# Reading a minibinder's interface with a polyketide cyclase

The target is a polyketide cyclase from Intrasporangiaceae.

Target sequence: MFTLTRESALPPAELWQRLAALGDHADSVPLTTTIADPGAPAPGWRFTARTALGPLRFDDSMFVEEWEPPRRWRVRKTGFLKGWAEAVVTPTAGGSRLTWTEELWFELPGLTGVTRRVGDVLGPLIFGPVVNRLARADR

Starting binder: NKKDEELLEKLSKIIQPLILFVIRFVLFVKEDDDDDEDAEEKIKKVIKRVIKAIEELIEAVKKKIKKEKQ

The two are predicted to dock like this:
Amino acid sequence: MFTLTRESALPPAELWQRLAALGDHADSVPLTTTIADPGAPAPGWRFTARTALGPLRFDDSMFVEEWEPPRRWRVRKTGFLKGWAEAVVTPTAGGSRLTWTEELWFELPGLTGVTRRVGDVLGPLIFGPVVNRLARADR
Amino acid sequence: NKKDEELLEKLSKIIQPLILFVIRFVLFVKEDDDDDEDAEEKIKKVIKRVIKAIEELIEAVKKKIKKEKQ
């Protein structure tokens, strides 16, 4: 499990609007597109972040597990990559704070714990740039 | 045997996203960072971290295969 914390000059409501737009997160992520259920996010709403370059492809399939506007959501990863992600918005004197928590693993028989440890090391590097872009006022 | 082949296939399926992550990270750094020297250092560090993770995964799989043959 890892946590990324970012201070933002955005008001809490504006930061929440970016975080709540789950179908749009991939718009600023290289090689990545989002395939989503119709309508607005709610518990059970499904979406997939597809990353691809030529023959290399990876689908990160998820559903909204918990939805608590205007402050919090939680998604569950159900594809080959397992885990969950949580985003929390907190008001601050300078604007707002984004707290992003994830746990990641692959189902590798007898070795799932090793993959979870790898996720703890690499996860901040994979998601740090994404979280940075969500928190920046000049997105 | 089939059990070992399935484990190796799953390992390969784990490594592929890690390669995509490195390429994506390079693109992120190039878009956000105008300083090529800092960008190169960041990229080298991520590549080293990913290689080390892949090596750890490969060693864990080798160890499991050996253990099952005893």
């Amino acid at each position: 499990m890892f946590t990324l914390t970012r201070e933002s000059a955005l008001p809490p409501a504006e930061l929440w609007q970016r975080l709540a737009a789950l179908g749009d997160h991939a718009d600023s992520v290289p090689l990545t597109t989002t395939i989503a259920d119709p309508g607005a996010p709610a518990p059970g709403w499904r979406f997939t972040a597809r990353t691809a370059l030529g023959p290399l492809r990876f689908d990160d399939s998820m559903f909204v597990e918990e939805w608590e506007p205007p402050r919090r959501w939680r998604v569950r990863k159900t594809g080959f990559l397992k885990g969950w992600a949580e985003a929390v918005v907190t008001p601050t004197a300078g604007g707002s704070r984004l707290t992003w928590t994830e746990e990641l693993w692959f189902e590798l028989p007898g070795l799932t714990g090793v993959t979870r440890r790898v996720g703890d090391v690499l996860g901040p590097l994979i998601f740090g740039p994404v979280v940075n872009r969500l928190a920046r006022a000049d997105r | 045997n089939k059990k070992d082949e399935e484990l190796l296939e799953k390992l390969s399926k784990i490594i592929q996203p890690l390669i995509l992550f490195v390429i994506r990270f390079v693109l992120f750094v190039k878009e956000d960072d105008d300083d090529d020297e800092d960008a190169e250092e960041k990229i080298k560090k991520v590549i080293k971290r990913v290689i080390k993770a892949i090596e750890e995964l490969i060693e864990a799989v080798k160890k499991k295969i050996k253990k099952e043959k005893q």

Every structure and outcome here is computed; none comes from a measured affinity.

## The first helix and the target's P30 and R133

Does the L7M/I19T/E31D variant bind better or worse than the starting design, our first parent?

Prediction: far worse. In the parent, binder L7 rests on target L108, I19 grazes target L56, and E31 forms a salt bridge with target R133. Aspartate has less reach, but the variant has no reliable pose in which to trace the cause.

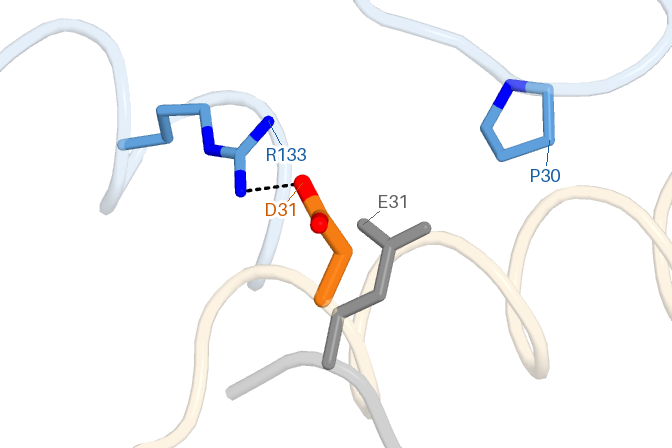
E31D near target P30 and R133, with the old side chain gray, the new one orange and target residues blue. Dashes in these pictures mark polar contacts in a single prediction; the text counts only contacts that most of the models share.

Should K10W/F28L/A53M bind worse than the parent?

Prediction: yes, far worse. Binder W10 settles on target L108, but L7 loses it. Leucine at 28 gives up target V29 and V130, while M53 brings extra bulk to the same target partners, V118 and L122. Nearby second-helix contacts disappear, perhaps through crowding.

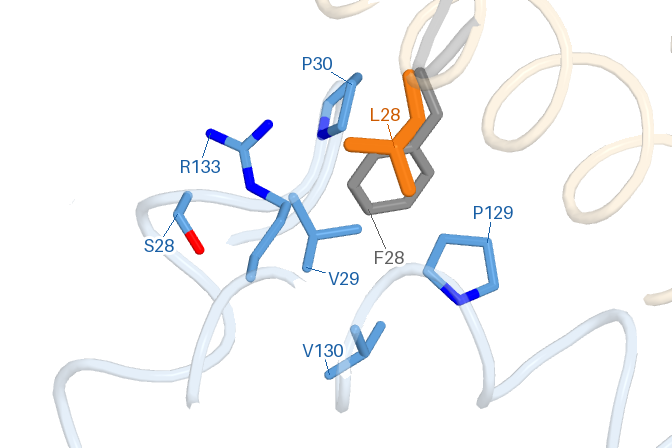
F28L among target V29, P30, P129, V130 and R133.

Is R24K/F28N/D32P an upgrade or a downgrade?

Prediction: a large downgrade. Binder K24 gains hydrogen bonds to target T32 and T51, but polar N28 leaves target V29, P129 and V130. Proline, a poor fit within helices, removes D32's salt bridges to target R133 and R136, and E31's bridge goes too.

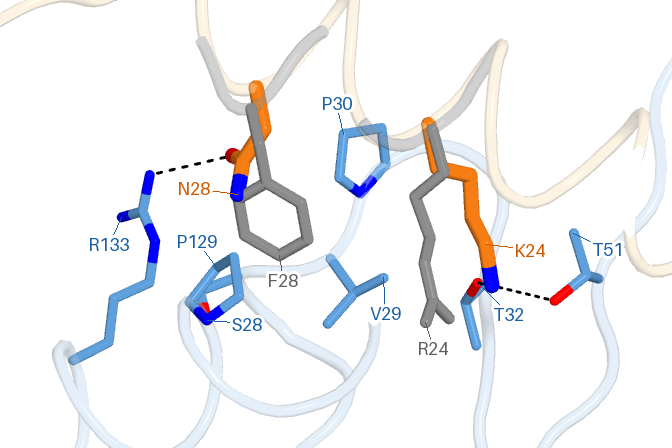
R24K and F28N near target P30, T32, T51 and R133.

Would R24L/E31Y/K64I be a stronger or weaker candidate?

Prediction: much weaker, it seems. The swaps strip charges from binder residues that meet target V29 and P30 (R24), R133 (E31) and L111 (K64). No dependable pose emerges, so the blame cannot be divided.

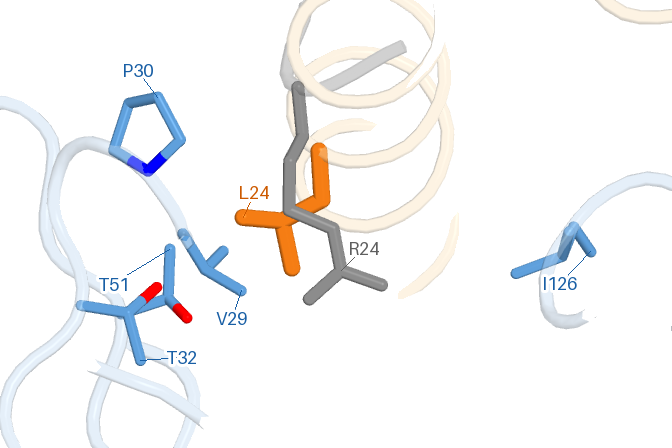
R24L beside target V29, P30, T32 and T51.

What is the effect of E31V/D32Y/E56K?

Prediction: negative, strongly so. All three binder acids pair with target arginines in the parent: E31 with R133, D32 with R133 and R136, and E56 with R117. Losing that charge complementarity is a plausible cause, though the variant's placement is too uncertain to confirm it.

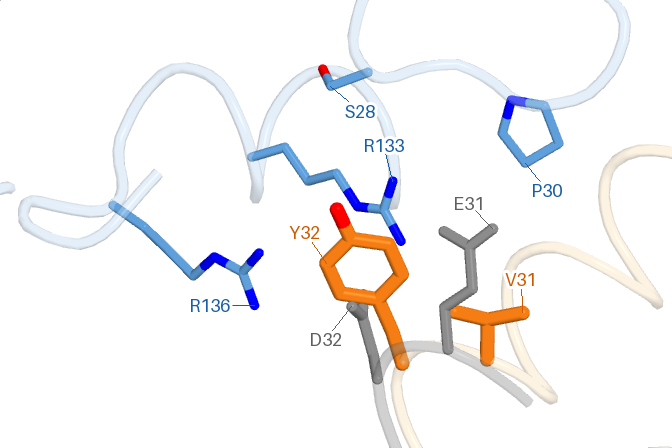
D32Y and E31V near target R133 and R136, with the variant laid onto the parent's pose.

## Both helices and the hydrophobic surface

Does binding go down after L27Q/A53V/E56L?

Prediction: no, it stays about level. Binder Q27 still lies against target P30 and L31, and V53 keeps target V118 and L122. L56 on the binder gives up the salt bridge to target R117, suggesting that bridge is dispensable. The parent stays.

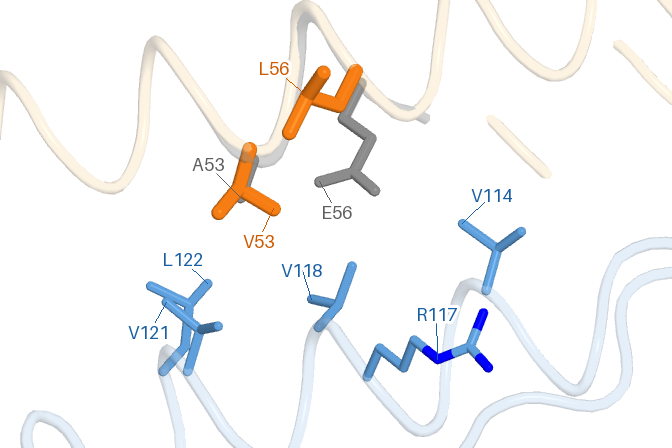
A53V and E56L near target R117, V118 and L122.

If we are choosing what to order, is P17T/R24Q/A53S better or worse than the parent?

Prediction: better. Binder T17 keeps target F58 and adds F106. Q24 hydrogen-bonds to target T32, T51 and the P30 backbone, where arginine only packed; an amide, both donor and acceptor, suits such a polar pocket. Small S53 retains target V118 but leaves L122. No swap is isolated, and all three carry forward in the new parent.

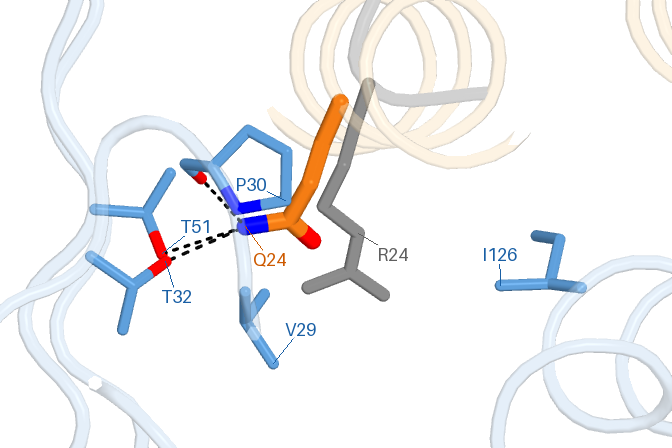
R24Q among target V29, P30, T32 and T51.

Should we expect S12I/F21M/D36P to bind worse?

Prediction: no, it should bind better. Binder positions 12 and 36 make no lasting target contact before or after, and M21 merely brushes target I126, where phenylalanine packed on F58 and I126. However, binder V46 gains target L125, and R49 gains V121 and L122. The second helix may be seating more closely, though the contacts leave the reason open. This becomes the parent.

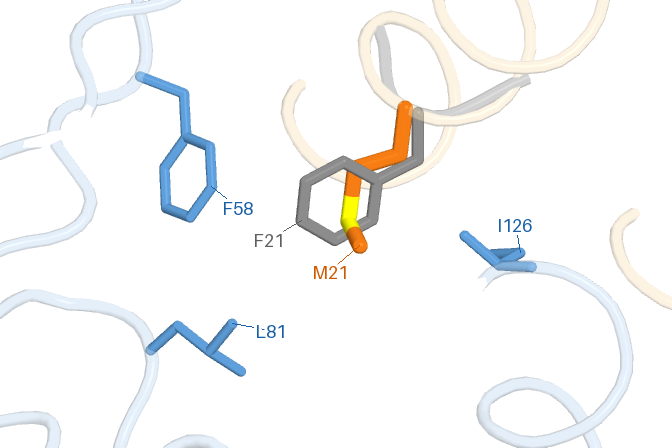
F21M near target F58, L81 and I126.

For binding, is D34E/R49A/I58T a step up or down?

Prediction: a sideways move, so the parent stays. Binder E34 loses the salt bridge to target R139, and alanine retains little of R49's packing on target V121, L122 and L125. Binder position 58 stays off the interface. Those lost contacts appear expendable.

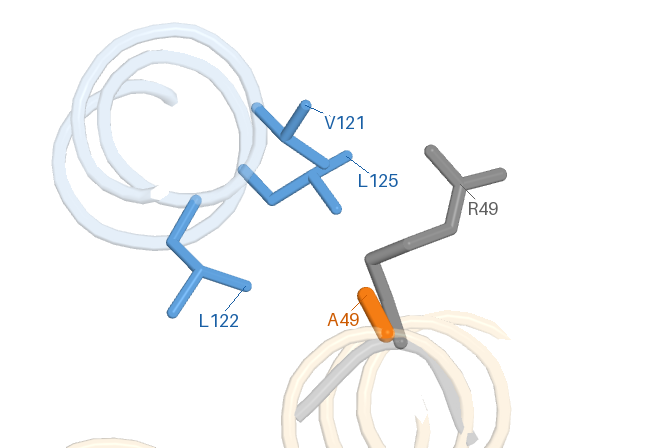
R49A facing target V121, L122 and L125.

Is K13R/F28I/K45F a stronger or weaker candidate?

Prediction: neither; it seems equivalent and is not kept. Binder R13 and F45 hold their predecessors' target partners, F80 and L125. I28 drops target V130 but keeps P30, P129 and R133, so this hydrophobic site apparently can do without a ring.

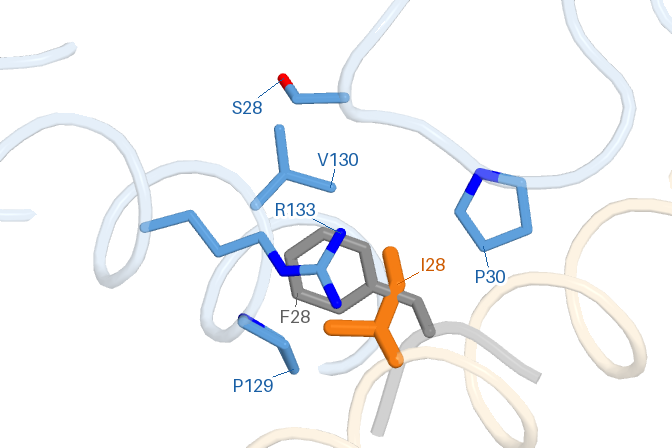
F28I among target P30, P129, V130 and R133.

What is the effect of L18M/L27V/E31N?

Prediction: neutral. Binder position 18 remains marginal, and shorter V27 keeps target P30 but loses L31. E31 has no salt bridge in this parent and only skims target P30, so asparagine presumably has little to forfeit. The parent stands.

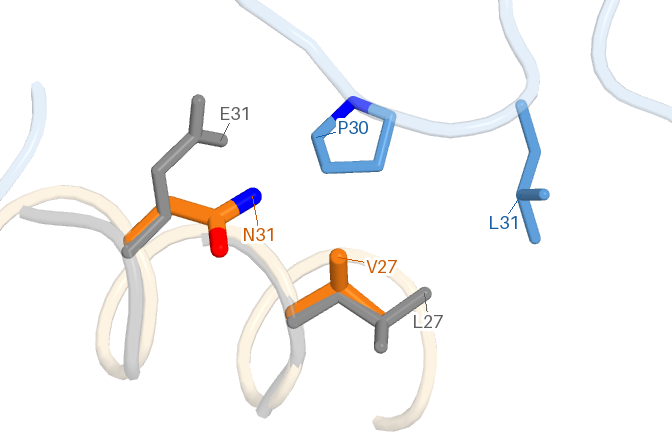
L27V and E31N beside target P30 and L31.

After K10T/F25Y/F28I, does binding fall?

Prediction: no, it holds about steady. Binder T10 packs on target F80 and L108, which lysine hardly reached. Y25 adds target L125 to I126 and P129, while binder K45 and V46 let go of L125. I28 again loses target V130. The gains and losses may cancel, and nothing carries forward.

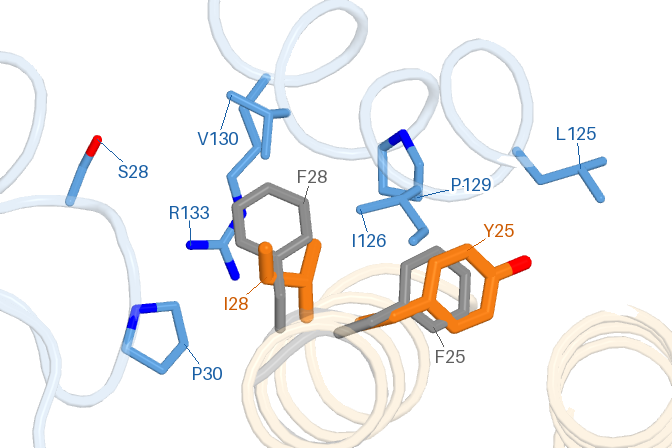
F28I and F25Y near target P30, L125, I126 and P129.

## The target's F80, F106 and L108 patch

Does L7Q/I14W/L27V bind better or worse?

Prediction: worse. Binder Q7 trades packing on target L108 and P109 for a hydrogen bond to the P109 backbone, and V27 again loses target L31. W14 keeps target F80, F106 and L108 but also reaches T115 and V118, which binder L57 loses. The large ring may be displacing the second helix.

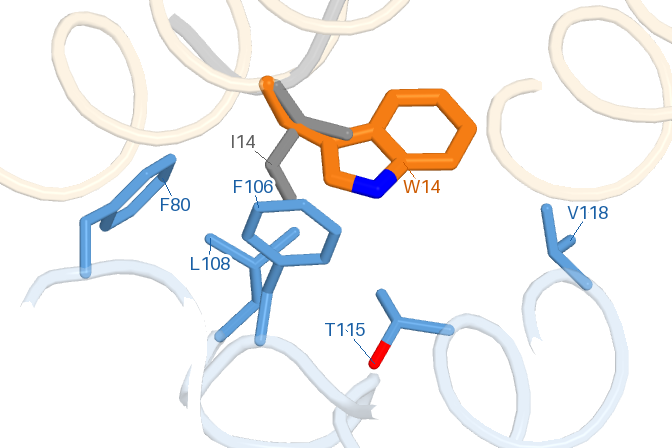
I14W among target F80, F106, L108, T115 and V118.

Should I14Y/F25Y/F28L bind worse than the parent?

Prediction: yes, worse. Binder Y14 also extends to target T115, again as L57 loses it, and binder L7 leaves target L108. Y25 adds target L125, and L28 drops V130. Since Y25 appeared in a level variant, suspicion falls on positions 14 and 28.

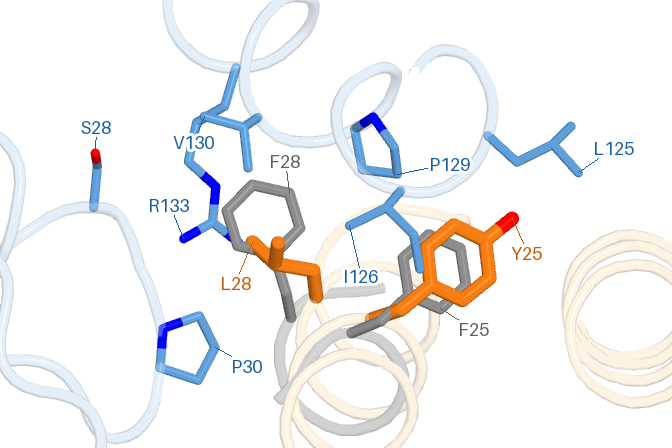
F28L and F25Y near target P30, L125, P129 and V130.

Is I14W/F28Q/K45I an upgrade or a downgrade?

Prediction: a downgrade. This time binder W14 trades target L108 for L81, and T17 loses target F106. I45 leaves target L125. Q28 keeps all of phenylalanine's partners, but an amide probably suits their largely nonpolar surfaces less well.

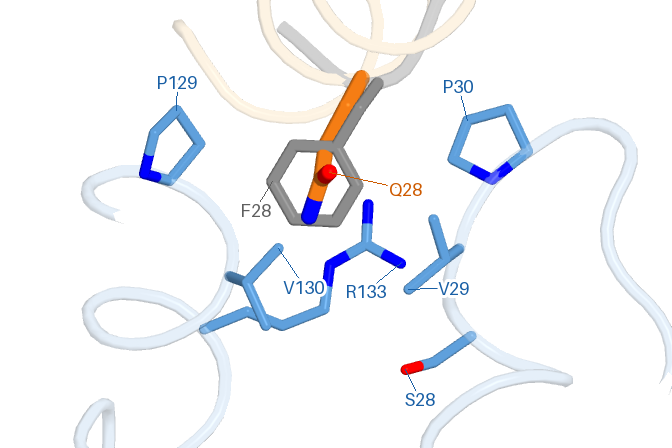
F28Q among target P30, P129, V130 and R133.

Would I14N/F28Q/L57Y make a stronger or weaker candidate?

Prediction: weaker, it seems. Binder N14 exchanges target L108 for a hydrogen bond to the E107 backbone, and Q28 loses target V130. Y57 adds target V114, while binder V61 loses target L111. With both aromatic and polar replacements faring poorly, position 14 seems to want isoleucine's size and hydrophobicity, though it never changes alone.

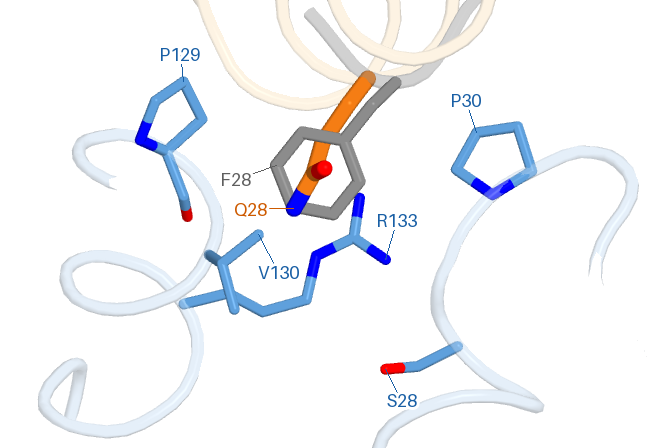
F28Q beside target S28, P30, P129 and R133.

## The arginine edge and the second helix

What does K10L/D32E/D34S do to binding?

Prediction: neutral, and the parent stays. Binder L10 firms up glancing contacts with target F80, L108 and P109. E32 keeps the salt bridge to target R133 but loses R136 and R139, and S34 also leaves R139. An acid facing target R133 may be enough here.

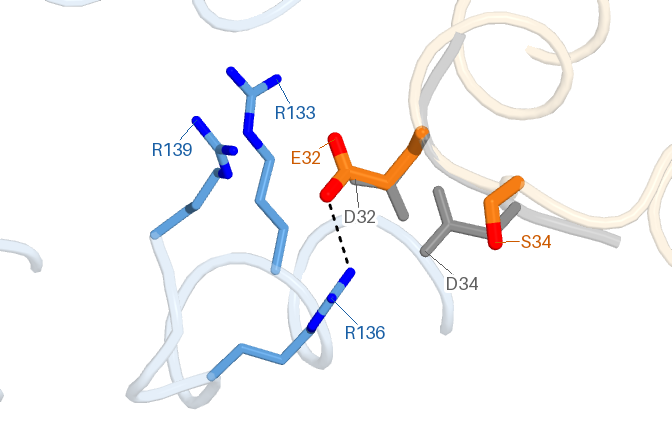
D32E and D34S near target R133, R136 and R139.

Does binding go down with F28T/S53F/V61Y?

Prediction: yes, sharply. Small T28 on the binder retains only target P129, and Y61 scarcely reaches target L111, which valine packed against. F53 spreads beyond target V118 onto T115, R117 and L122, while binder L57 loses T115 and V118. As with methionine at 53, crowding is a reasonable guess.

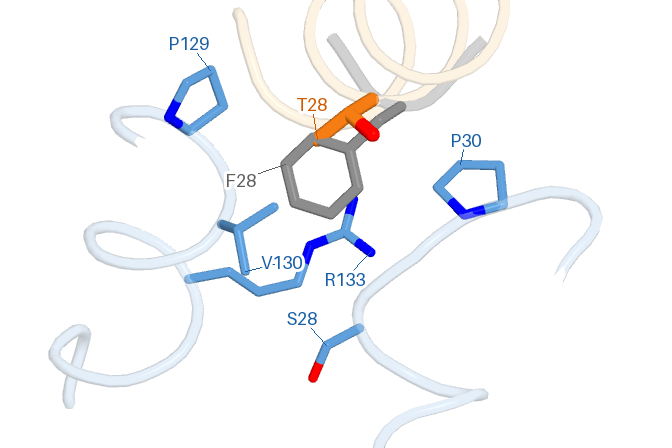
F28T near target P30, P129, V130 and R133.

## What this target wants

The best design combines P17T/R24Q/A53S with S12I/F21M/D36P. It has a confidently modelled interface and is predicted to bind better than the start.

Final binder: NKKDEELLEKLIKIIQTLILMVIQFVLFVKEDDDDPEDAEEKIKKVIKRVIKSIEELIEAVKKKIKKEKQ

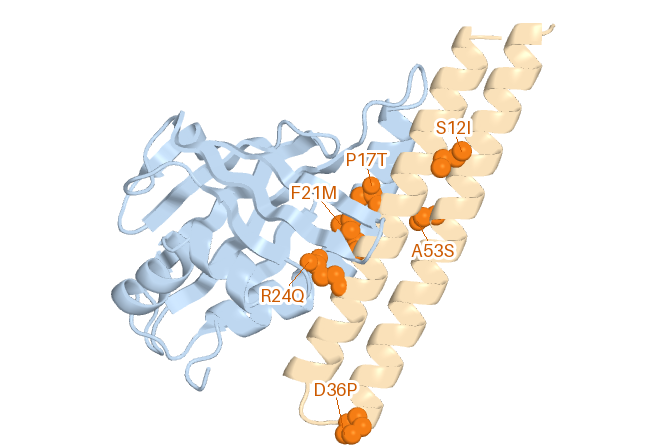
The final complex, with the target pale blue, the binder pale orange and side chains that differ from the start as orange spheres.

Because swaps come in groups, the preferences are inferences. On the first helix, the predictions favor isoleucine at binder position 14 against target F80, F106 and L108, with L7 alongside. At 28, they favor phenylalanine or isoleucine against target P30, P129 and R133. Every variant with leucine or a polar residue there fares worse, and contacts alone do not explain why leucine differs from isoleucine.

Polar groups belong where they have partners. The predictions favor binder Q24 by target T32 and T51, together with T17 and M21 along the same helix, and an acid at 32 facing target R133. Lysine makes similar hydrogen bonds at 24 in a much poorer variant, so those bonds guarantee nothing.

On the second helix, the predictions favor a small residue at binder position 53, leaving L57 on target T115 and V118 and V61 on target L111. Binder positions 10, 27, 34, 45 and 49 look more forgiving. The swaps to avoid are bulky ones at 14 or 53, polar ones at 14 or 28, and those that remove the acid at 32.